Student: How does a small helical binder fit a site that mixes greasy side chains, hydroxyls, exposed backbone and positive charges? The target is dihydroflavonol 4-reductase, and the binder has 86 residues.

Target sequence: MQWKKLEDGEKTYCVTGATGYIGSWLVSSLLQRGCTVHATFRNPEKVSHFLKVWPSRERLRLFRADLQEDGSFDEAIRGCDGVFHVSASMEFGVSSAIQDLDNHVKKQITDPAIGGALNVLKSCLKASATVKRVVFTSSISTLTAKDSSGKWVPVVEESCQTPVDQVLKTKASGWVYALSKLLSEEASFQFSKENGIDLISVITTTVGGPFLTPTVPSSLRVLISPLTGDPNFLPIFSSVNARMGSIALVHIEDICNAHVFLMEHVDAEGRYLCCARSCVASELTGILKKVYPSSVALRDEGVAKDLSAPSIISSKKIREIGFEFKHGVEDVINETVKSCVDCGFLPPL

Starting binder: MKFSEMTKEEAEERRREILAVLEVIEFIEMKADEEGDNPFENNPLWEELHALKRQALALLAEDDPDYDELEALMARYDEVLKRLFA

The two are predicted to dock like this:
Amino acid sequence: MQWKKLEDGEKTYCVTGATGYIGSWLVSSLLQRGCTVHATFRNPEKVSHFLKVWPSRERLRLFRADLQEDGSFDEAIRGCDGVFHVSASMEFGVSSAIQDLDNHVKKQITDPAIGGALNVLKSCLKASATVKRVVFTSSISTLTAKDSSGKWVPVVEESCQTPVDQVLKTKASGWVYALSKLLSEEASFQFSKENGIDLISVITTTVGGPFLTPTVPSSLRVLISPLTGDPNFLPIFSSVNARMGSIALVHIEDICNAHVFLMEHVDAEGRYLCCARSCVASELTGILKKVYPSSVALRDEGVAKDLSAPSIISSKKIREIGFEFKHGVEDVINETVKSCVDCGFLPPL
Amino acid sequence: MKFSEMTKEEAEERRREILAVLEVIEFIEMKADEEGDNPFENNPLWEELHALKRQALALLAEDDPDYDELEALMARYDEVLKRLFA
């Protein structure tokens, strides 16, 4: 079945979270393709940097919008052909996390995440005369490598979604982020089904490579933490590895291309896991050592043990509808390290 | 009181509870990537929260952690967290 192809300069897209890692790269990519882009952001102080690095101002329109404010996305989404919902809410309150962790997470994190996603979709519904599709940025943190009986599965795919009650019961490492993504995604699909919105979800994996953000994204600081030994990020690296027995990687260019491909593919439906390849922690640290061999100590001890038969993280579904990843794991790591050296985060090679 | 003075079940459950609470920091870091903005990055309480997490993890890594010391750290962690979000 032949997929639909974007024609240059004929589409207008809204991108939420335009100052974030994926969002800023996606804005740049869409502008290079000749699209008109409505970029939304919560904090106007973060925008000025990107105006110096994005390729065109002529097809770019800027909108301040807040996920917690109903109707704040109406102007940005009006007249758009599609919406890339990349941003996430970070509203917080004063309740005690220790004394009532479930209530704290619900009220301060997951309820705002649900509300924010629904506020964007309500604006899409108001613009249903032009908005044809919404692409939601999800995460591999919503998936599990264990089946319903608790057995380790050999292949993780889109159907391996973790039940919400299991996340709340186990509270495994990364559970707060996973719960936030699970609940907002679930609510988004339910609302879209009830209101006739065409919603596609991109399940991102660990994204790496270059970045347009003025500082190194935290996800990249996690990825290179075996090089730096950073005690704030190295435990997160180990936790990511432990969830699947491997680390699934995708290049920033590929994940952004996947967003556009799924926006424009007439047969796209449901959720799509986007992973160039998974690699075991020892392989990833081996590539890191090869790319950055300097006297900065690489610490093998912060890396979780390799599993004897780690789960494969499958992107079969997106590949079967014609998507091709351009970058492998070595590109992701090489370009991450290079970008971190170039910006001064890592010492010169 | 030491963890070895608790039942195995009590010690393991408390360890899981503490680790679950410490995940709020990782959540904030990941969400900041999505927005390109960490609202706490210049707040000294944010650095204190990270330091308390590191201390709690270090104590949990000992062969026989001091339970009273860990609970004092976690009480301070919760106080700092409340102030940060106020």

Tutor: It has to cover the nonpolar patches while supplying partners for the polar groups it buries. The structures and outcomes we discuss all come from prediction, with no binding measured.

Student: What happens with E23D+E35A, both in the binder's first helix?

Tutor: Predicted affinity increases, and this becomes the working design. Glu23 hydrogen-bonds to the target's Ser173 and the backbone of Gly174. The shorter Asp23 engages the backbone of Gly174, Trp175 and Val176, plausibly because a carboxylate suits the exposed amides where a helix begins. Ala35 gives up glutamate's bonds to the target's Ser87 and Ala88, keeps a backbone bond to Thr19 and rests against Met90. Neither substitution can be credited alone.

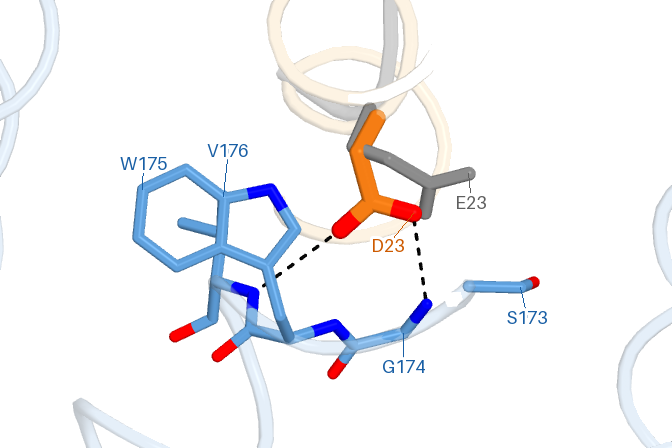
E23D beside target Ser173, Gly174, Trp175 and Val176, with the old side chain gray, the new one orange and the target's residues blue. The close-ups each come from a single predicted structure, whose polar contacts are dashed; the text counts only contacts that most of the models share.

Student: What about P39L, in the loop after that helix?

Tutor: The modelled interaction gets weaker, so Pro39 stays. Both side chains touch the target's Met90, but binder Glu26 loses its salt bridge to target Arg243, and binder Phe85 leaves target His104. Proline's rigidity may help set the loop's shape, though the local contacts don't explain the loss.

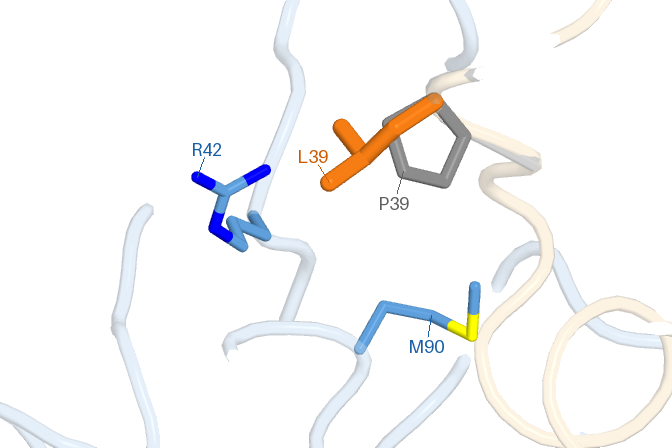
P39L with target Arg42 and Met90.

Student: And E34D+D37E, in the first helix and the following loop?

Tutor: Predicted affinity is essentially unchanged, and the working design stands. Asp34 loses touch with the target's Ala88 but preserves the hydrogen bond to Tyr177 and the salt bridge to Lys181. Glu37 still pairs with target Arg42 while letting go of Lys46. Keeping both charges seems to make the changes in length tolerable.

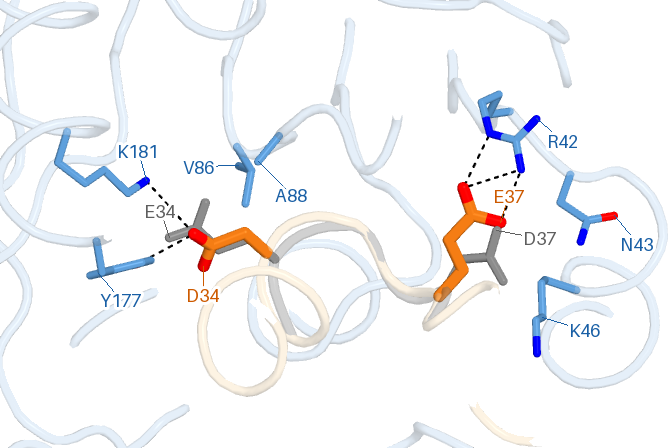
E34D and D37E among target Arg42, Lys46, Ala88, Tyr177 and Lys181.

Student: How does K31L+E34K fare, in the first helix?

Tutor: It brings a large predicted loss and is dropped. Leu31 lies along the target's Ala88, Ser89 and Met90 but cannot replace lysine's hydrogen bond to Ser180. Lys34 still touches target Tyr177, yet loses the hydrogen bond to it and the salt bridge to Lys181. Putting a positive charge where an acid paired with lysine is a likely cost, although the two substitutions aren't separated.

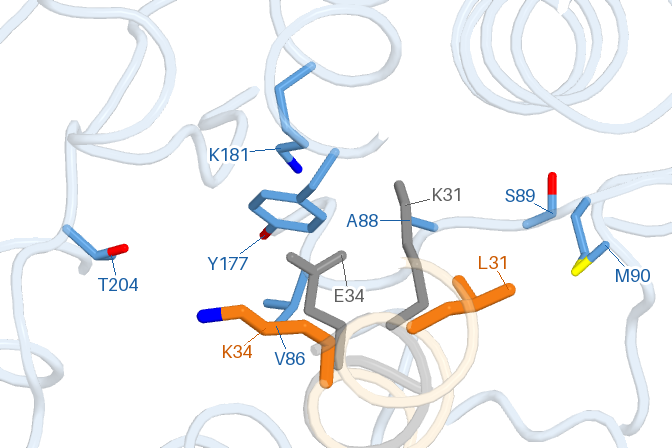
K31L and E34K near target Ala88, Ser89, Met90, Tyr177 and Lys181.

Student: What does M30S+A35H do in the same helix?

Tutor: It scores far below the working design and is set aside. Met30 spans the target's Tyr177 and Ser218, whereas serine reaches only Tyr177. His35 adds hydrogen bonds to target Lys46 and Ala88, but binder Glu34 loses its contact with Ala88. Lost nonpolar cover or crowding by histidine could each outweigh the added bonds.

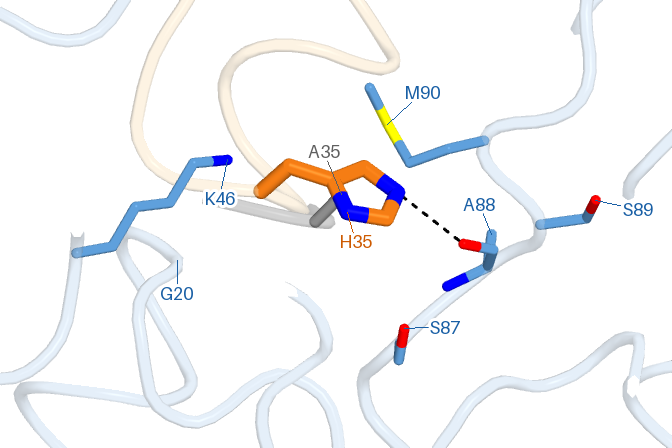
A35H with target Lys46, Ser87, Ala88, Ser89 and Met90.

Student: And E29D+D33F, a turn apart on that helix?

Tutor: Predicted affinity decreases sharply, so neither is kept. Glu29 hydrogen-bonds to the target's Ser218 and lies against Phe233, while the shorter Asp29 only grazes Ser218. Asp33 bonds to the backbone of target Ser218 and Ser219 and to the Ser219 side chain, and its own backbone bonds to Tyr21. Phe33 occupies the area with none of these bonds, probably leaving polar groups covered but unsatisfied.

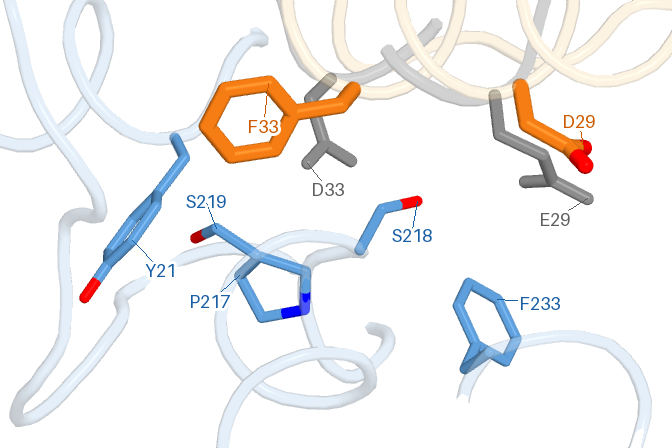
E29D and D33F beside target Tyr21, Pro217, Ser218, Ser219 and Phe233.

Student: What about F85V, at the end of the third helix?

Tutor: The prediction holds about level, and Phe85 remains. Its ring touches the target's Phe92, Gly93, Val94 and His104; valine keeps only Phe92 and Val94. A smaller hydrophobic group apparently suffices here.

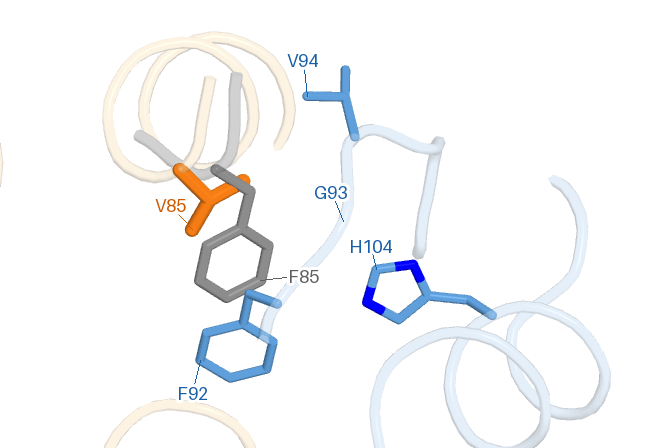
F85V with target Phe92, Gly93, Val94 and His104.

Student: How does E26P do, within the first helix?

Tutor: It is predicted to diminish binding greatly, and we keep Glu26. Glutamate lies against the target's Ile236 and pairs with Arg243, whereas proline touches Asn232 instead. Binder Glu29 and Asp33 also lose hydrogen bonds, to target Ser218 and the Ser219 backbone respectively. Proline lacks the amide hydrogen a helix needs, so distortion may spread the damage.

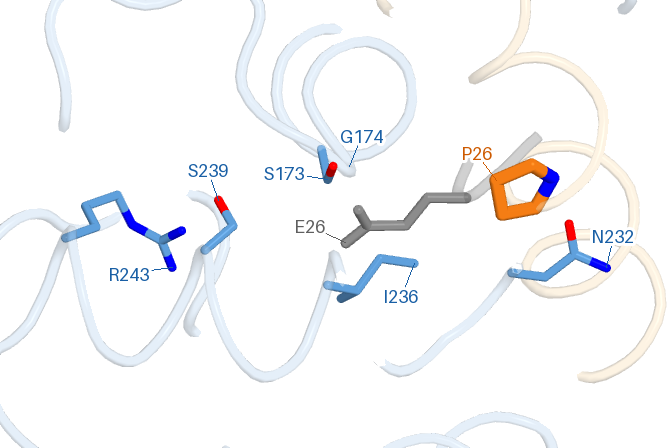
E26P near target Asn232, Ile236 and Arg243.

Student: And E29H+G36S, in the first helix and the loop just beyond?

Tutor: The modelled interaction gets much weaker, so the pair is discarded. His29 keeps the target's Phe233 but loses the bond to Ser218. Ser36 gains a hydrogen bond to target Thr19, which glycine only brushes. Glutamate's reach may matter, since both replacements at binder position 29 lose that serine bond, but each comes with another substitution.

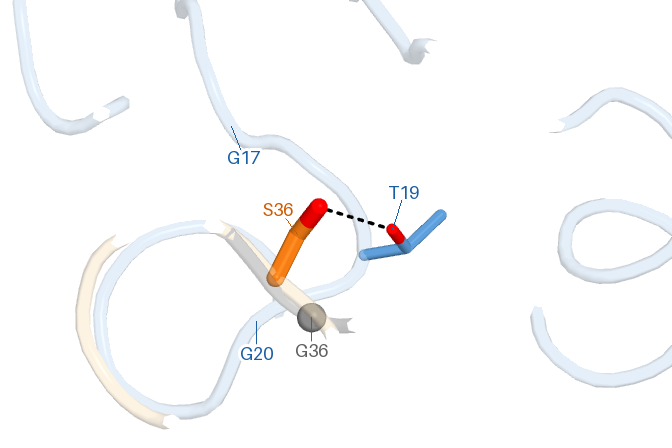
G36S beside target Gly17, Thr19 and Gly20.

Student: What does V24I do in the first helix?

Tutor: It gives a predicted gain and joins the working design. Val24 has no consistent target contact, while isoleucine just reaches the target's Ala97, Leu101, His104 and Val176. Binder Val21 also picks up target Ile98, and binder Ala32 meets Met90. The extra carbon may help fill a largely nonpolar gap, though such light contacts make that explanation tentative.

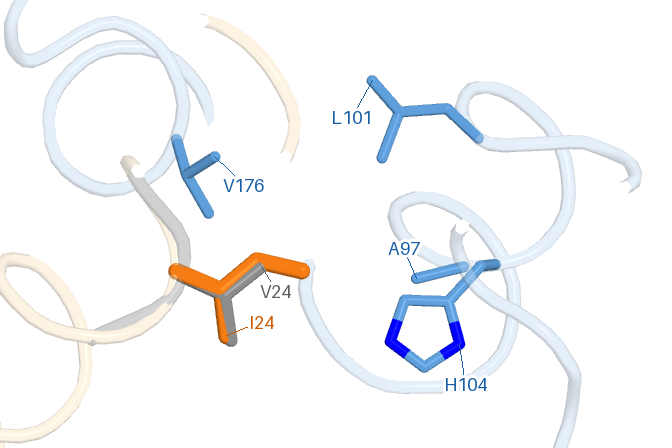
V24I with target Ala97, Leu101, His104 and Val176.

Student: What about D33Y+A35Q, toward the end of that helix?

Tutor: This scores far below the new working design and is not adopted. Tyr33 touches the target's Ser218 and Ser219 but, despite its hydroxyl, makes none of aspartate's hydrogen bonds. Gln35 loses alanine's backbone bond to target Thr19 and its contact with Met90. As with Phe33, a ring seems a poor stand-in for a compact carboxylate, though neither ring is tested alone.

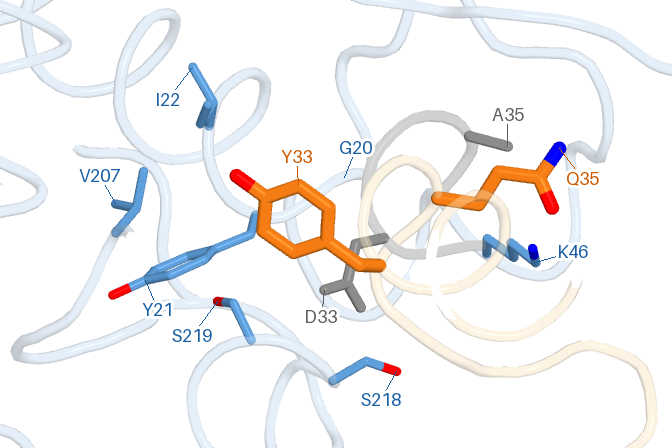
D33Y and A35Q near target Gly20, Tyr21, Ser218 and Ser219.

Student: And E34Y+E47Y, in the first and second helices?

Tutor: Predicted affinity decreases, so both glutamates stay. Tyr34 touches the target's Ile22 and Thr137 and hydrogen-bonds to Tyr177 and Thr204, but forms no salt bridge with Lys181. Position 47 goes from skimming target Asn232 to no lasting contact. Taken with Asp34 and Lys34, this suggests that the negative charge matters more than added surface.

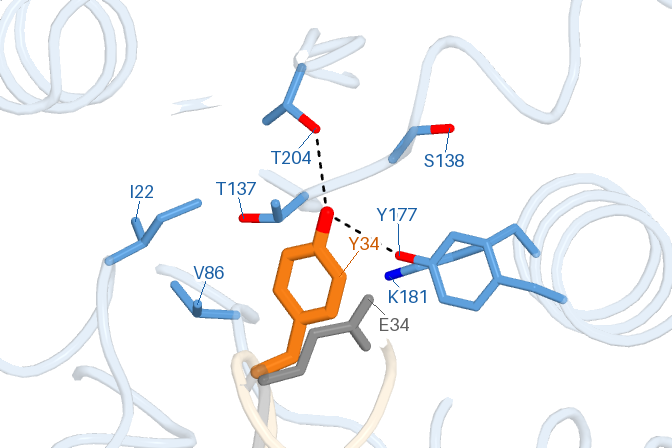
E34Y among target Ile22, Thr137, Tyr177, Lys181 and Thr204.

Student: How does L81K fare, in the third helix?

Tutor: It is predicted to diminish binding, and leucine is retained. Leu81 lightly touches the target's Ala97 and His104, while lysine finds no steady partner. Binder Val21 and Ala32 also lose their contacts with target Ile98 and Met90. Leucine may support the binder's own helix packing, but its faint target contacts explain little.

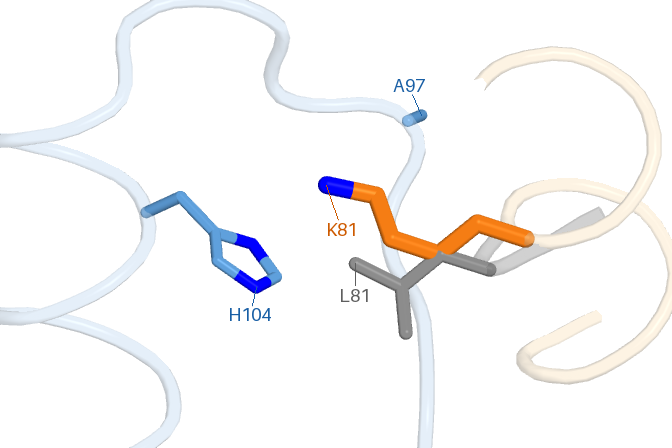
L81K with target Ala97 and His104.

Student: What about F40E+K82W, in the loop and the third helix?

Tutor: The result is a predicted loss, and neither carries forward. Phe40 rests on the target's Phe92, a contact glutamate abandons. Trp82 touches target Val94 and Ser95 just as lysine does. Losing the aromatic pairing is the more obvious suspect, but this step cannot isolate it.

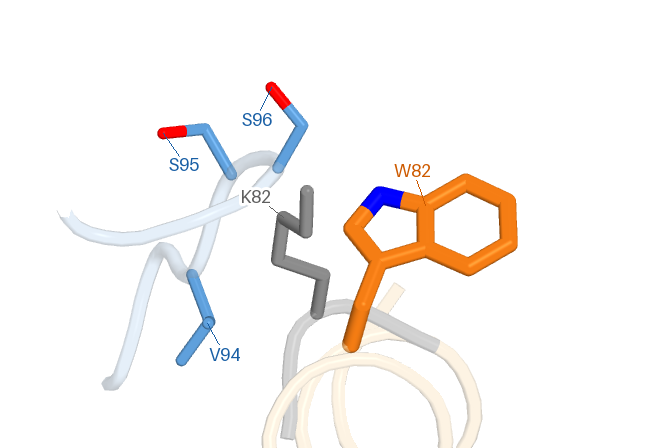
K82W beside target Val94, Ser95 and Ser96.

Student: And H50L, in the second helix?

Tutor: Predicted binding stays about the same, so His50 stays too. Histidine touches the target's Asn232 and leucine does not, suggesting that contact is dispensable. The salt bridge from binder Glu26 to target Arg243 also disappears, a warning against blaming earlier losses on that bridge alone.

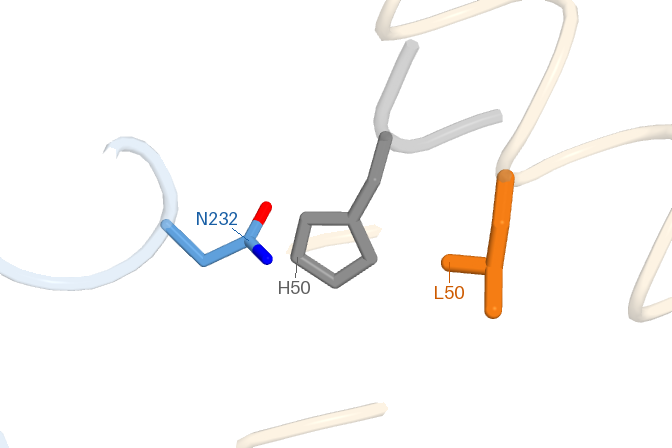
H50L with target Asn232.

Student: Which design comes out best overall?

Tutor: The one carrying E23D+V24I+E35A. It scores far above the start, and its interface is predicted with confidence.

Final binder: MKFSEMTKEEAEERRREILAVLDIIEFIEMKADEAGDNPFENNPLWEELHALKRQALALLAEDDPDYDELEALMARYDEVLKRLFA

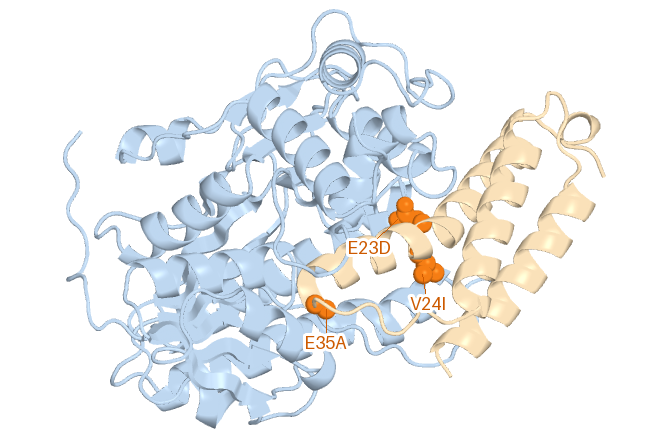
The whole final complex, with the target pale blue, the binder pale orange and the side chains that differ from the start as orange spheres.

Student: So what does this target want from a binder?

Tutor: The predictions favor a first helix whose polar groups meet specific partners. That means Asp23 at the target's Gly174 to Val176 backbone, Glu29 at Ser218, Lys31 at Ser180, Asp33 at Ser218 and Ser219, and an acid at position 34 facing Tyr177 and Lys181. Most of these preferences rest on paired substitutions, so individual contributions remain uncertain.

Around them, the predictions favor nonpolar cover: Ile24 near the target's Leu101 and Val176, Phe27 and Met30 against Tyr177, a small Ala35 and Pro39 at Met90, Phe40 at Phe92, and leucine at binder position 81. Positions 50 and 85 look more forgiving.

The things to avoid are proline at binder position 26, lysine at 81 and, more tentatively, rings at 33, larger side chains at 35 and loss of the negative charge at 34. Extra contacts do not appear to pay when the well-matched polar ones are given up.